# Shaping a helical minibinder against oak accelerated cell death 6

A tyrosine is the landmark of this site, its ring set on a helical surface among acidic and aliphatic side chains. The target is accelerated cell death 6 from oak (Quercus), possibly a single domain of it, and the binder has 71 residues.

Target sequence: MDVGLFNAAISGNDSFFEEIGGVNLNLKQVTRRGNSVLHVAAKSGKVQIMKKVLDSQPSLLYMENCKGNTALHIAASLGHVDMTKRLISCAKDQEAAVKNLLLRKINLGKNTALHEAIRNDHYDIVELLIREDPELASFTNNALESPLFLAY

Starting binder: SHESDALYLLLLRLRAKLESLEKEERSGDADDPEELASMIRRLRNVMDLIREQMREERRRRRRRDDDSSDS

Here is the predicted structure of the unmutated complex.
């Protein structure tokens, strides 16, 4: 991944995108582990670049890294509440059906973002996700467990 | 139903966690008491939300049963 793009995602430097004028930078490029700029931002919890990135490349919301994680999985797993809210808001701005698809998307472990939040005791994110999609609690993983059962 | 069972199991687990956090609050062992109080409030809010979802699932189940009996 371009070092400037990577550093902008880690630091939340949205002026980086103004400096390059939005021209010719491939926003779909990934790290060695398949992390897009959006995955890196979700891991750092820096929300500042999200609007510019997603206005330019909306499909980044659904990009999966090498573990099958979207940016939402990462934000939920690490307890980044503001990033989680922003990812959901961006999905709703695209379409209401897009939000539900994002919330119900599973990684290679068959875990939704709700599974990740419960596993890591991020109850503010658990509340947020259940309010957005009440049916999430009934989704099972590879072990035939609901997200609730995986709370162990 | 499967959905009701899943919600009930989550409620039981969250209650056990809440009891643990409330014990910590009473003992004064918290490194950050304001954050502990905030976590307790959020956990109570999640538990209330789950109880509401259980009521909504029962309402949806009754509607499906009524529709099935129209044949």
């Amino acid at each position: 991944m371009d070092v400037g793009l990577f550093n902008a995602a880690i630091s939340g430097n949205d002026s980086f995108f103004e400096e390059i004028g939005g021209v010719n930078l491939n926003l779909k490029q990934v790290t060695r582990r398949g992390n897009s700029v959006l995955h890196v931002a979700a891991k750092s919890g820096k929300v500042q670049i999200m609007k510019k990135v997603l206005d330019s490349q909306p499909s980044l919301l659904y990009m999966e890294n090498c573990k099958g994680n979207t940016a939402l999985h990462i934000a939920a797993s690490l307890g980044h509440v503001d990033m989680t809210k922003r990812l959901i808001s961006c999905a709703k701005d695209q379409e209401a059906a897009v939000k539900n698809l994002l919330l119900r998307k599973i990684n290679l472990g068959k875990n939704t973002a709700l599974h990740e939040a419960i596993r890591n005791d991020h109850y503010d994110i658990v509340e947020l996700l259940i309010r957005e999609d009440p049916e999430l609690a009934s989704f099972t993983n590879n072990a035939l467990e609901s997200p609730l059962f995986l709370a162990y | 139903s499967h959905e009701s069972d899943a919600l009930y199991l989550l409620l039981l687990r969250l209650r056990a966690k809440l009891e643990s956090l409330e014990k910590e609050e009473r003992s004064g062992d918290a490194d950050d008491p304001e954050e502990l109080a905030s976590m307790i409030r959020r956990l109570r809010n999640v538990m209330d939300l789950i109880r509401e979802q259980m009521r909504e699932e029962r309402r949806r189940r009754r509607r499906r049963d009524d529709d099935s009996s129209d044949s």

The binder's first helix begins against the target's Tyr123, Ala137 and Ser138, while its second runs from Tyr123 past Glu127 and Ile130 to Pro134. Nothing here is measured: structures and binding effects alike are computational predictions. Each step makes substitutions in the parent, the best binder so far, and is compared with it. They carry forward only when the variant becomes the new parent.

## Step 1: Leu21His

Leu21His is computed to be strongly unfavorable. Leu21, on the first helix, has no steady target contact, yet the variant cannot be placed reliably. The contacts do not explain this; the leucine may support the binder's own fold.

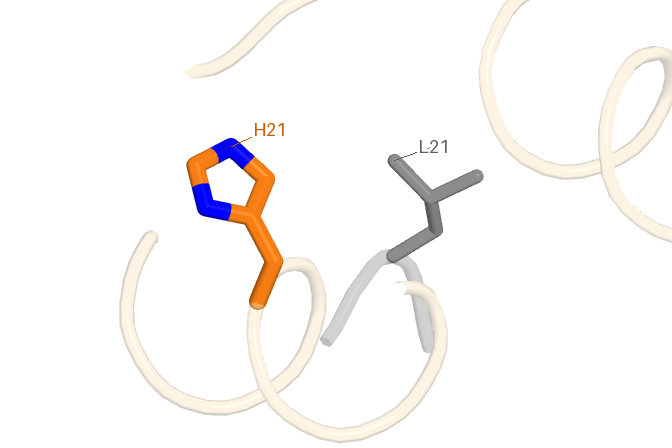
Leu21His, with no target residue near enough to draw; close-ups show the old side chain in gray, the new in orange and target residues in blue. Each close-up shows one of several predicted models, with close polar atoms joined by dashes; a bond that most other predictions lack is treated as absent in the text.

## Step 2: Leu7Val

Leu7Val ranks lower than the parent. Leu7 rests against the target's Ala137, and with valine the binding position becomes uncertain. A shorter, β-branched side chain probably covers that small residue less well.

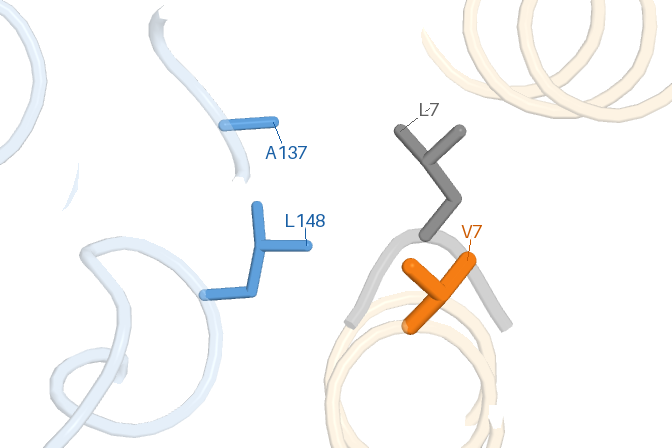
Leu7Val with the target's Ala137 and Leu148.

## Step 3: Glu24Leu + Gln53Arg

Glu24Leu + Gln53Arg comes out ahead in the prediction and becomes the parent. Position 24 makes no steady target contact before or after. On the second helix, Arg53 keeps glutamine's packing against the target's Pro134 and adds a hydrogen bond to its backbone. The binder's Arg42 also gains contact with the target's Tyr123. Arg53 looks the likelier contributor, but the two substitutions are not separated.

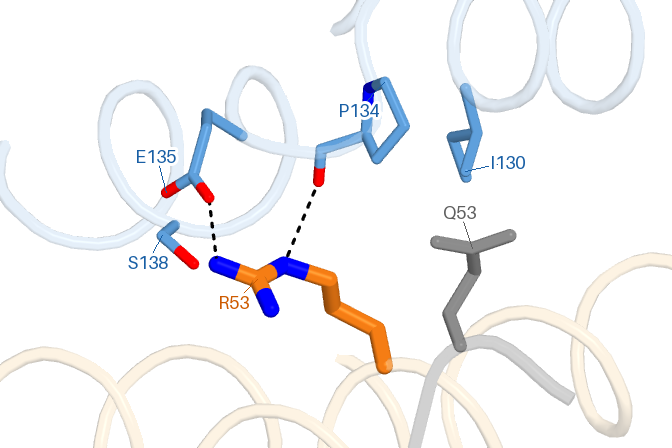
Gln53Arg with the target's Ile130, Pro134, Glu135 and Ser138.

## Step 4: Leu43Tyr

Leu43Tyr ranks far lower. Leu43 lies against the target's Tyr123, and the variant has no dependable binding mode. The space beside that ring may fit a leucine but not a second aromatic ring.

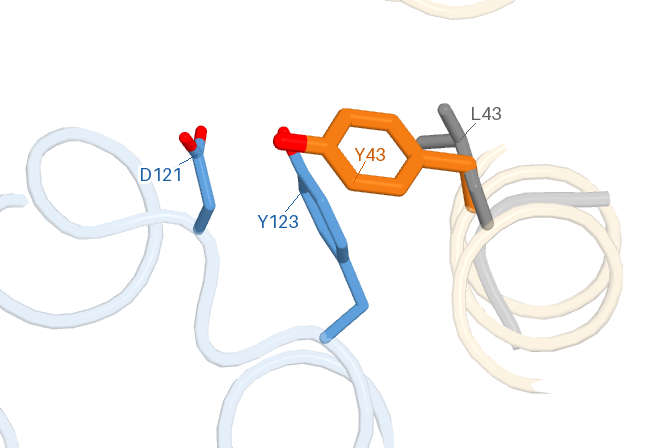
Leu43Tyr with the target's Asp121 and Tyr123.

## Step 5: Arg53Phe

Arg53Phe ranks about level, so arginine stays. Phenylalanine gives up the backbone hydrogen bond but covers the target's Ile130 as well as Pro134. The binder shifts: its Ala6 and Met39 meet the target's Ala137 and Asp121, respectively, while its Glu3 leaves Ser138 and its Arg42 leaves Tyr123. Nonpolar packing apparently offsets what is lost.

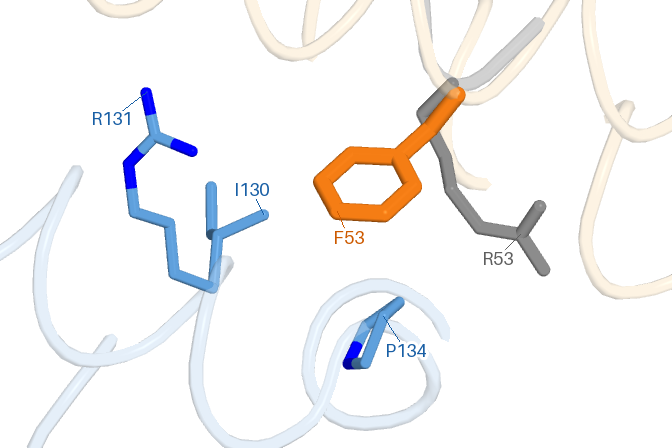
Arg53Phe with the target's Ile130, Arg131 and Pro134.

## Step 6: Leu7Val

On the current parent, Leu7Val is computed to be unfavorable. This time valine still touches the target's Ala137. The contact alone is evidently not enough, and leucine's extra reach or greater helix propensity may matter.

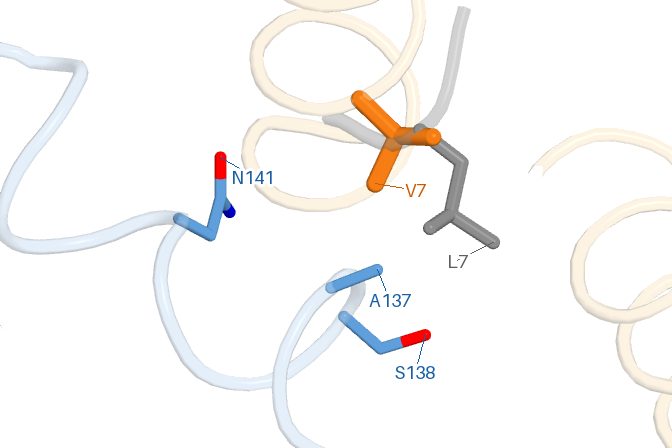
Leu7Val with the target's Ala137, Ser138 and Asn141.

## Step 7: Val46Trp

Val46Trp comes out far behind in the prediction. Val46 sits mid-interface on the second helix, nestled against the target's Tyr123, Val126 and Glu127. With tryptophan no convincing complex forms, probably because the indole is too large for this niche.

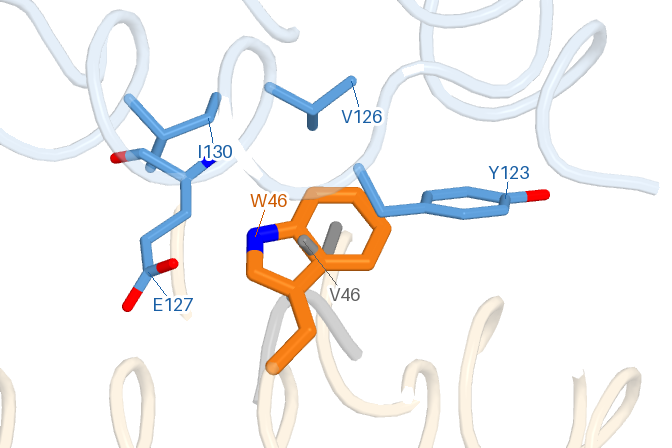
Val46Trp with the target's Tyr123, Val126, Glu127 and Ile130.

## Step 8: Leu10Gln

Leu10Gln ranks much lower. Leu10, on the first helix, makes a hydrophobic contact with the target's Ile118, and glutamine leaves the binder's placement unresolved. An amide is similar in size but likely costly to bury against isoleucine.

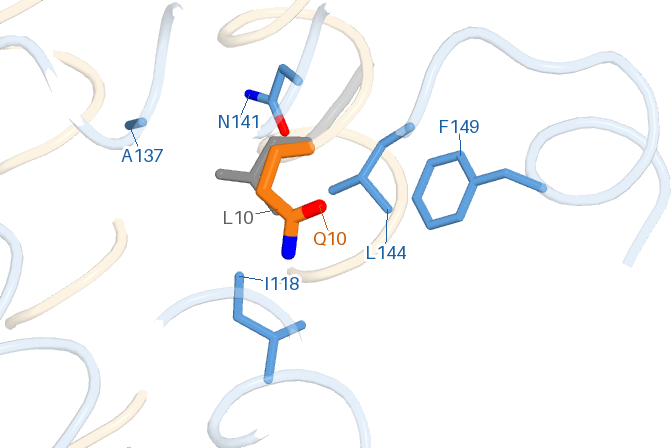
Leu10Gln with the target's Ile118, Ala137, Leu144 and Phe149.

## Step 9: Leu9Phe + Ile50Ser

Leu9Phe + Ile50Ser is computed to be highly unfavorable. Leu9 has no steady target contact and Ile50 only grazes the target's Ile130, yet the variant finds no reliable position. Serine might weaken packing between the binder's helices, but either substitution could be responsible.

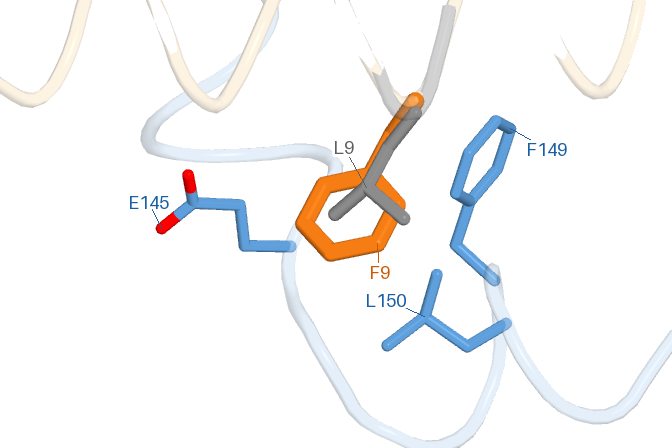
Leu9Phe with the target's Glu145, Phe149 and Leu150.

## Step 10: Arg60Met

Arg60Met leaves the ranking essentially unchanged and is not kept. Neither residue, late in the second helix, holds a steady target contact. The binder's Arg53 loses its hydrogen bond to the target's Pro134, another sign that this bond is dispensable.

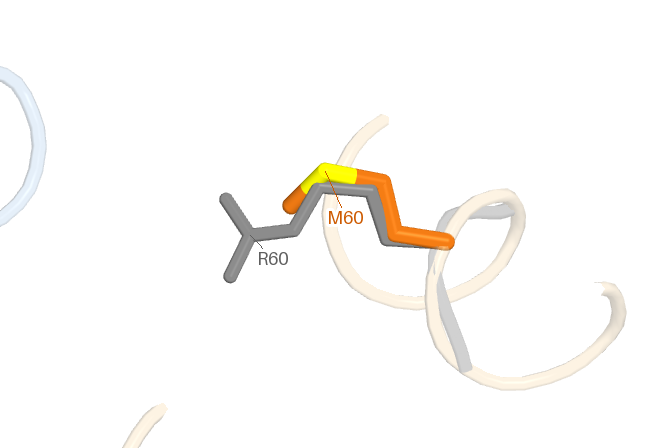
Arg60Met, with no target residue near enough to draw.

## Step 11: Asn45Arg + Val46Asp

Asn45Arg + Val46Asp falls far behind in the prediction, with no trustworthy arrangement of the complex. In the parent, Asn45 just brushes the target's Glu127, while Val46 fits against Tyr123, Val126 and Glu127. Aspartate would bury a charge beside an acidic residue, a plausible cause, though Arg45 may contribute.

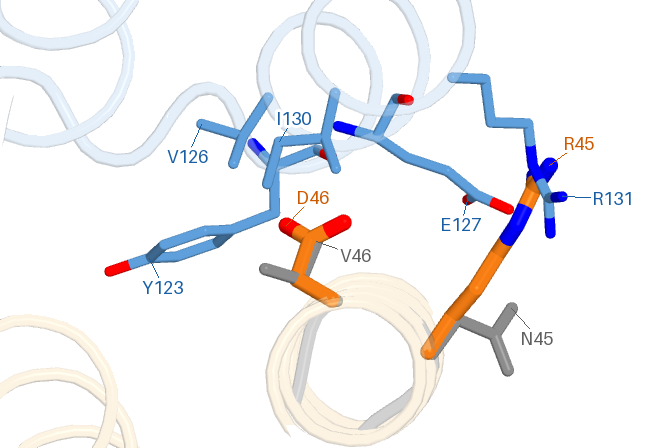
Asn45Arg + Val46Asp with the target's Tyr123, Val126, Glu127 and Arg131.

## Step 12: Leu10Tyr

Leu10Tyr is computed to be very unfavorable. The leucine that meets the target's Ile118 becomes a bulky phenol, and the model no longer settles on a complex. Together with glutamine, this suggests the position needs a wholly nonpolar side chain of moderate size.

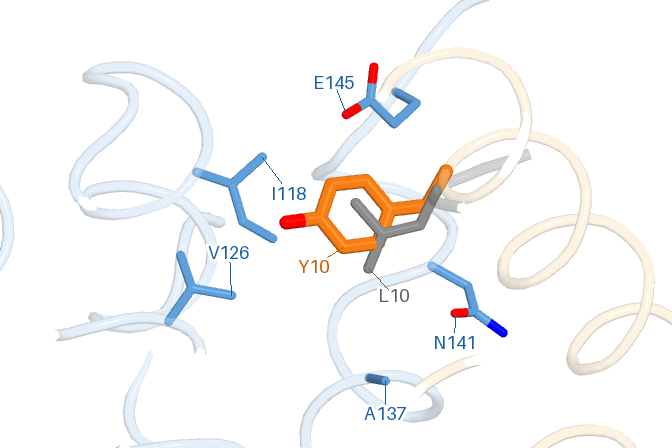
Leu10Tyr with the target's Ile118, Val126, Ala137 and Asn141.

## Step 13: Asn45His

Asn45His ranks lower. Like asparagine, histidine only skims the target's Glu127. Elsewhere the binder's Leu10 gains the target's Ala137, and its Arg53 loses the hydrogen bond to Pro134. Since step 10 tolerates that loss, the contacts offer no clear explanation.

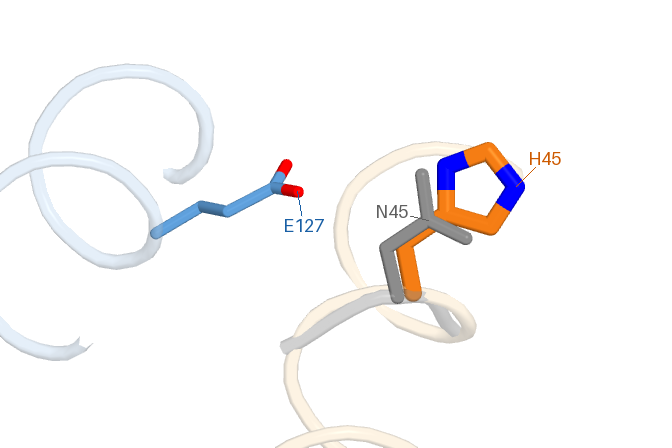
Asn45His with the target's Glu127.

## Step 14: Leu14Arg

Leu14Arg comes out well behind in the prediction. In this parent Leu14 touches the target's Tyr123 only lightly, but arginine leaves the docking in doubt. A long, charged side chain may be hard to accommodate where the first helix faces that ring.

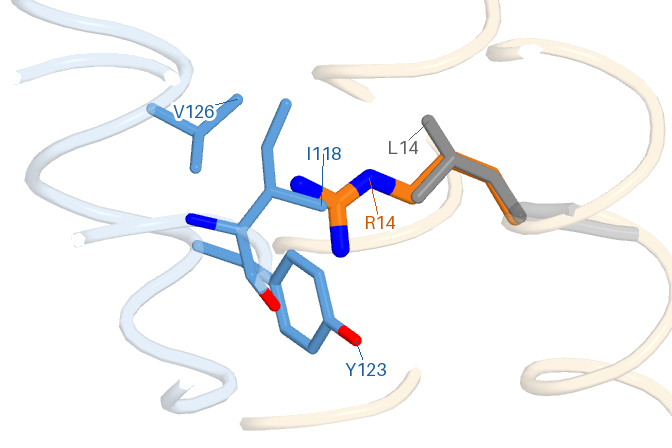
Leu14Arg with the target's Ile118, Tyr123 and Val126.

## Step 15: Leu14Arg + Arg60Asn

Leu14Arg + Arg60Asn ranks far lower, and the binding mode is undefined. Arg60 has no steady target contact to lose. Replacing Leu14 beside the target's Tyr123 is already enough to produce such a drop, and Asn60 does not rescue it.

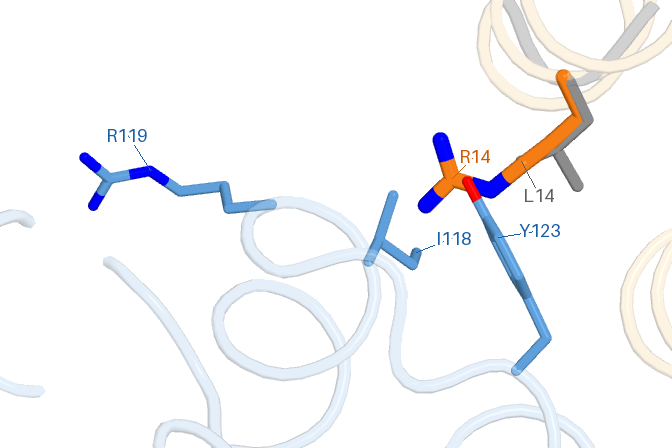
Leu14Arg with the target's Ile118, Arg119 and Tyr123.

## Step 16: Arg13Tyr

Arg13Tyr is computed to be favorable and gives a new parent. On the first helix, Arg13 leans on the target's Phe149, whereas tyrosine lies against Ile118 and Leu144. A broad ring probably covers this hydrophobic patch better than a flexible, charged chain.

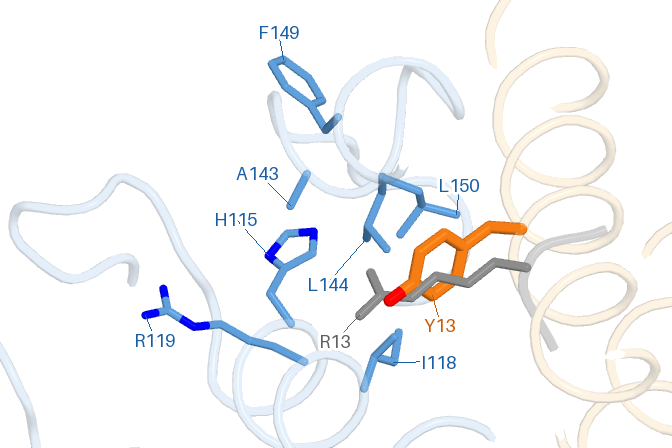
Arg13Tyr with the target's Ile118, Leu144, Phe149 and Leu150.

## Step 17: Arg53Ala

Arg53Ala ranks lower. In this parent Arg53 touches the target's Pro134, hydrogen-bonds to its backbone and forms a salt bridge with Glu135; alanine keeps none of these. The binder's Ala6 also leaves the target's Ser138, and easing a like-charge approach between binder Glu3 and target Glu135 does not compensate. Given phenylalanine's earlier result, reach seems to matter more than charge.

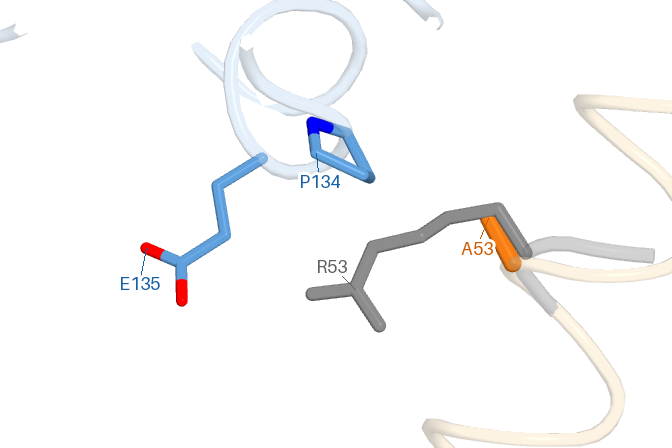
Arg53Ala with the target's Pro134 and Glu135.

## Step 18: Arg42His

Arg42His comes out ahead in the prediction and is carried forward. Histidine retains arginine's packing against the target's Tyr123 and Asp124 and adds a hydrogen bond to Glu127. The binder's Asn45 now also packs against Glu127 and hydrogen-bonds to it. These gains apparently outweigh the loss of binder Arg53's packing on Pro134 and of a salt bridge that binder Arg60 makes to Glu135 in the parent.

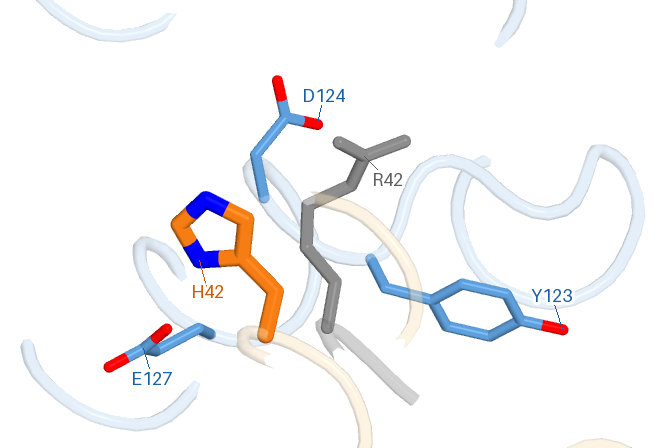
Arg42His with the target's Tyr123, Asp124 and Glu127.

## Step 19: Lys17Trp + His42Leu

Lys17Trp + His42Leu is computed to be strongly unfavorable, yielding no well-defined complex. Tryptophan cannot reproduce Lys17's salt bridge to the target's loop residue Asp121, and leucine cannot donate His42's hydrogen bond to Glu127. Both polar links may matter, but their shares are unknown.

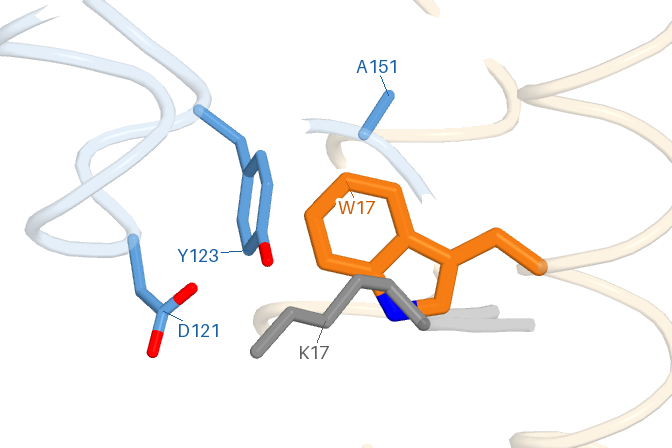
Lys17Trp with the target's Asp121, Tyr123 and Ala151.

## The resulting design

The best design is the step 18 variant, carrying Arg13Tyr + Glu24Leu + Arg42His + Gln53Arg. It ranks far higher than the start, and its interface is predicted with confidence.

Final binder: SHESDALYLLLLYLRAKLESLEKLERSGDADDPEELASMIRHLRNVMDLIRERMREERRRRRRRDDDSSDS

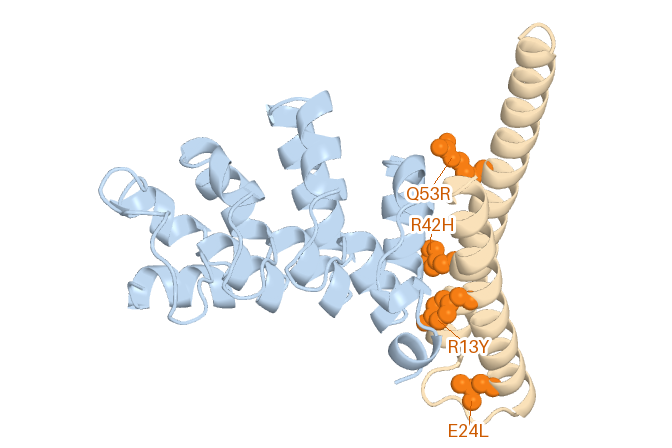
The final complex, with the target pale blue, the binder pale orange and side chains that differ from the start as orange spheres.

## What this target wants

The predictions favor a snug nonpolar center: binder Leu43 against the target's Tyr123, and a compact Val46 against Val126 and Glu127. Along the first helix they favor leucine at 7, 10 and 14, and tyrosine at 13, which in the final model covers the target's Ile118 and Leu150. Binder Met39 on Tyr123 and Leu49 on Ile130 and Arg131 extend the packing, though neither is varied.

Around that center, the models favor partners for the target's acids. Binder His42 and Asn45 hydrogen-bond to Glu127, Lys17 pairs with Asp121, and Arg53 pairs with Glu135. Position 53 appears to need a large side chain, with phenylalanine ranking about as well as arginine.

The predictions argue against bulky aromatics at 10, 43 and 46, glutamine at 10, arginine at 14, histidine at 45, shortening at 7 or 53, and probably an acid at 46. They also favor leaving Leu21 alone, even though it has no steady contact with the target.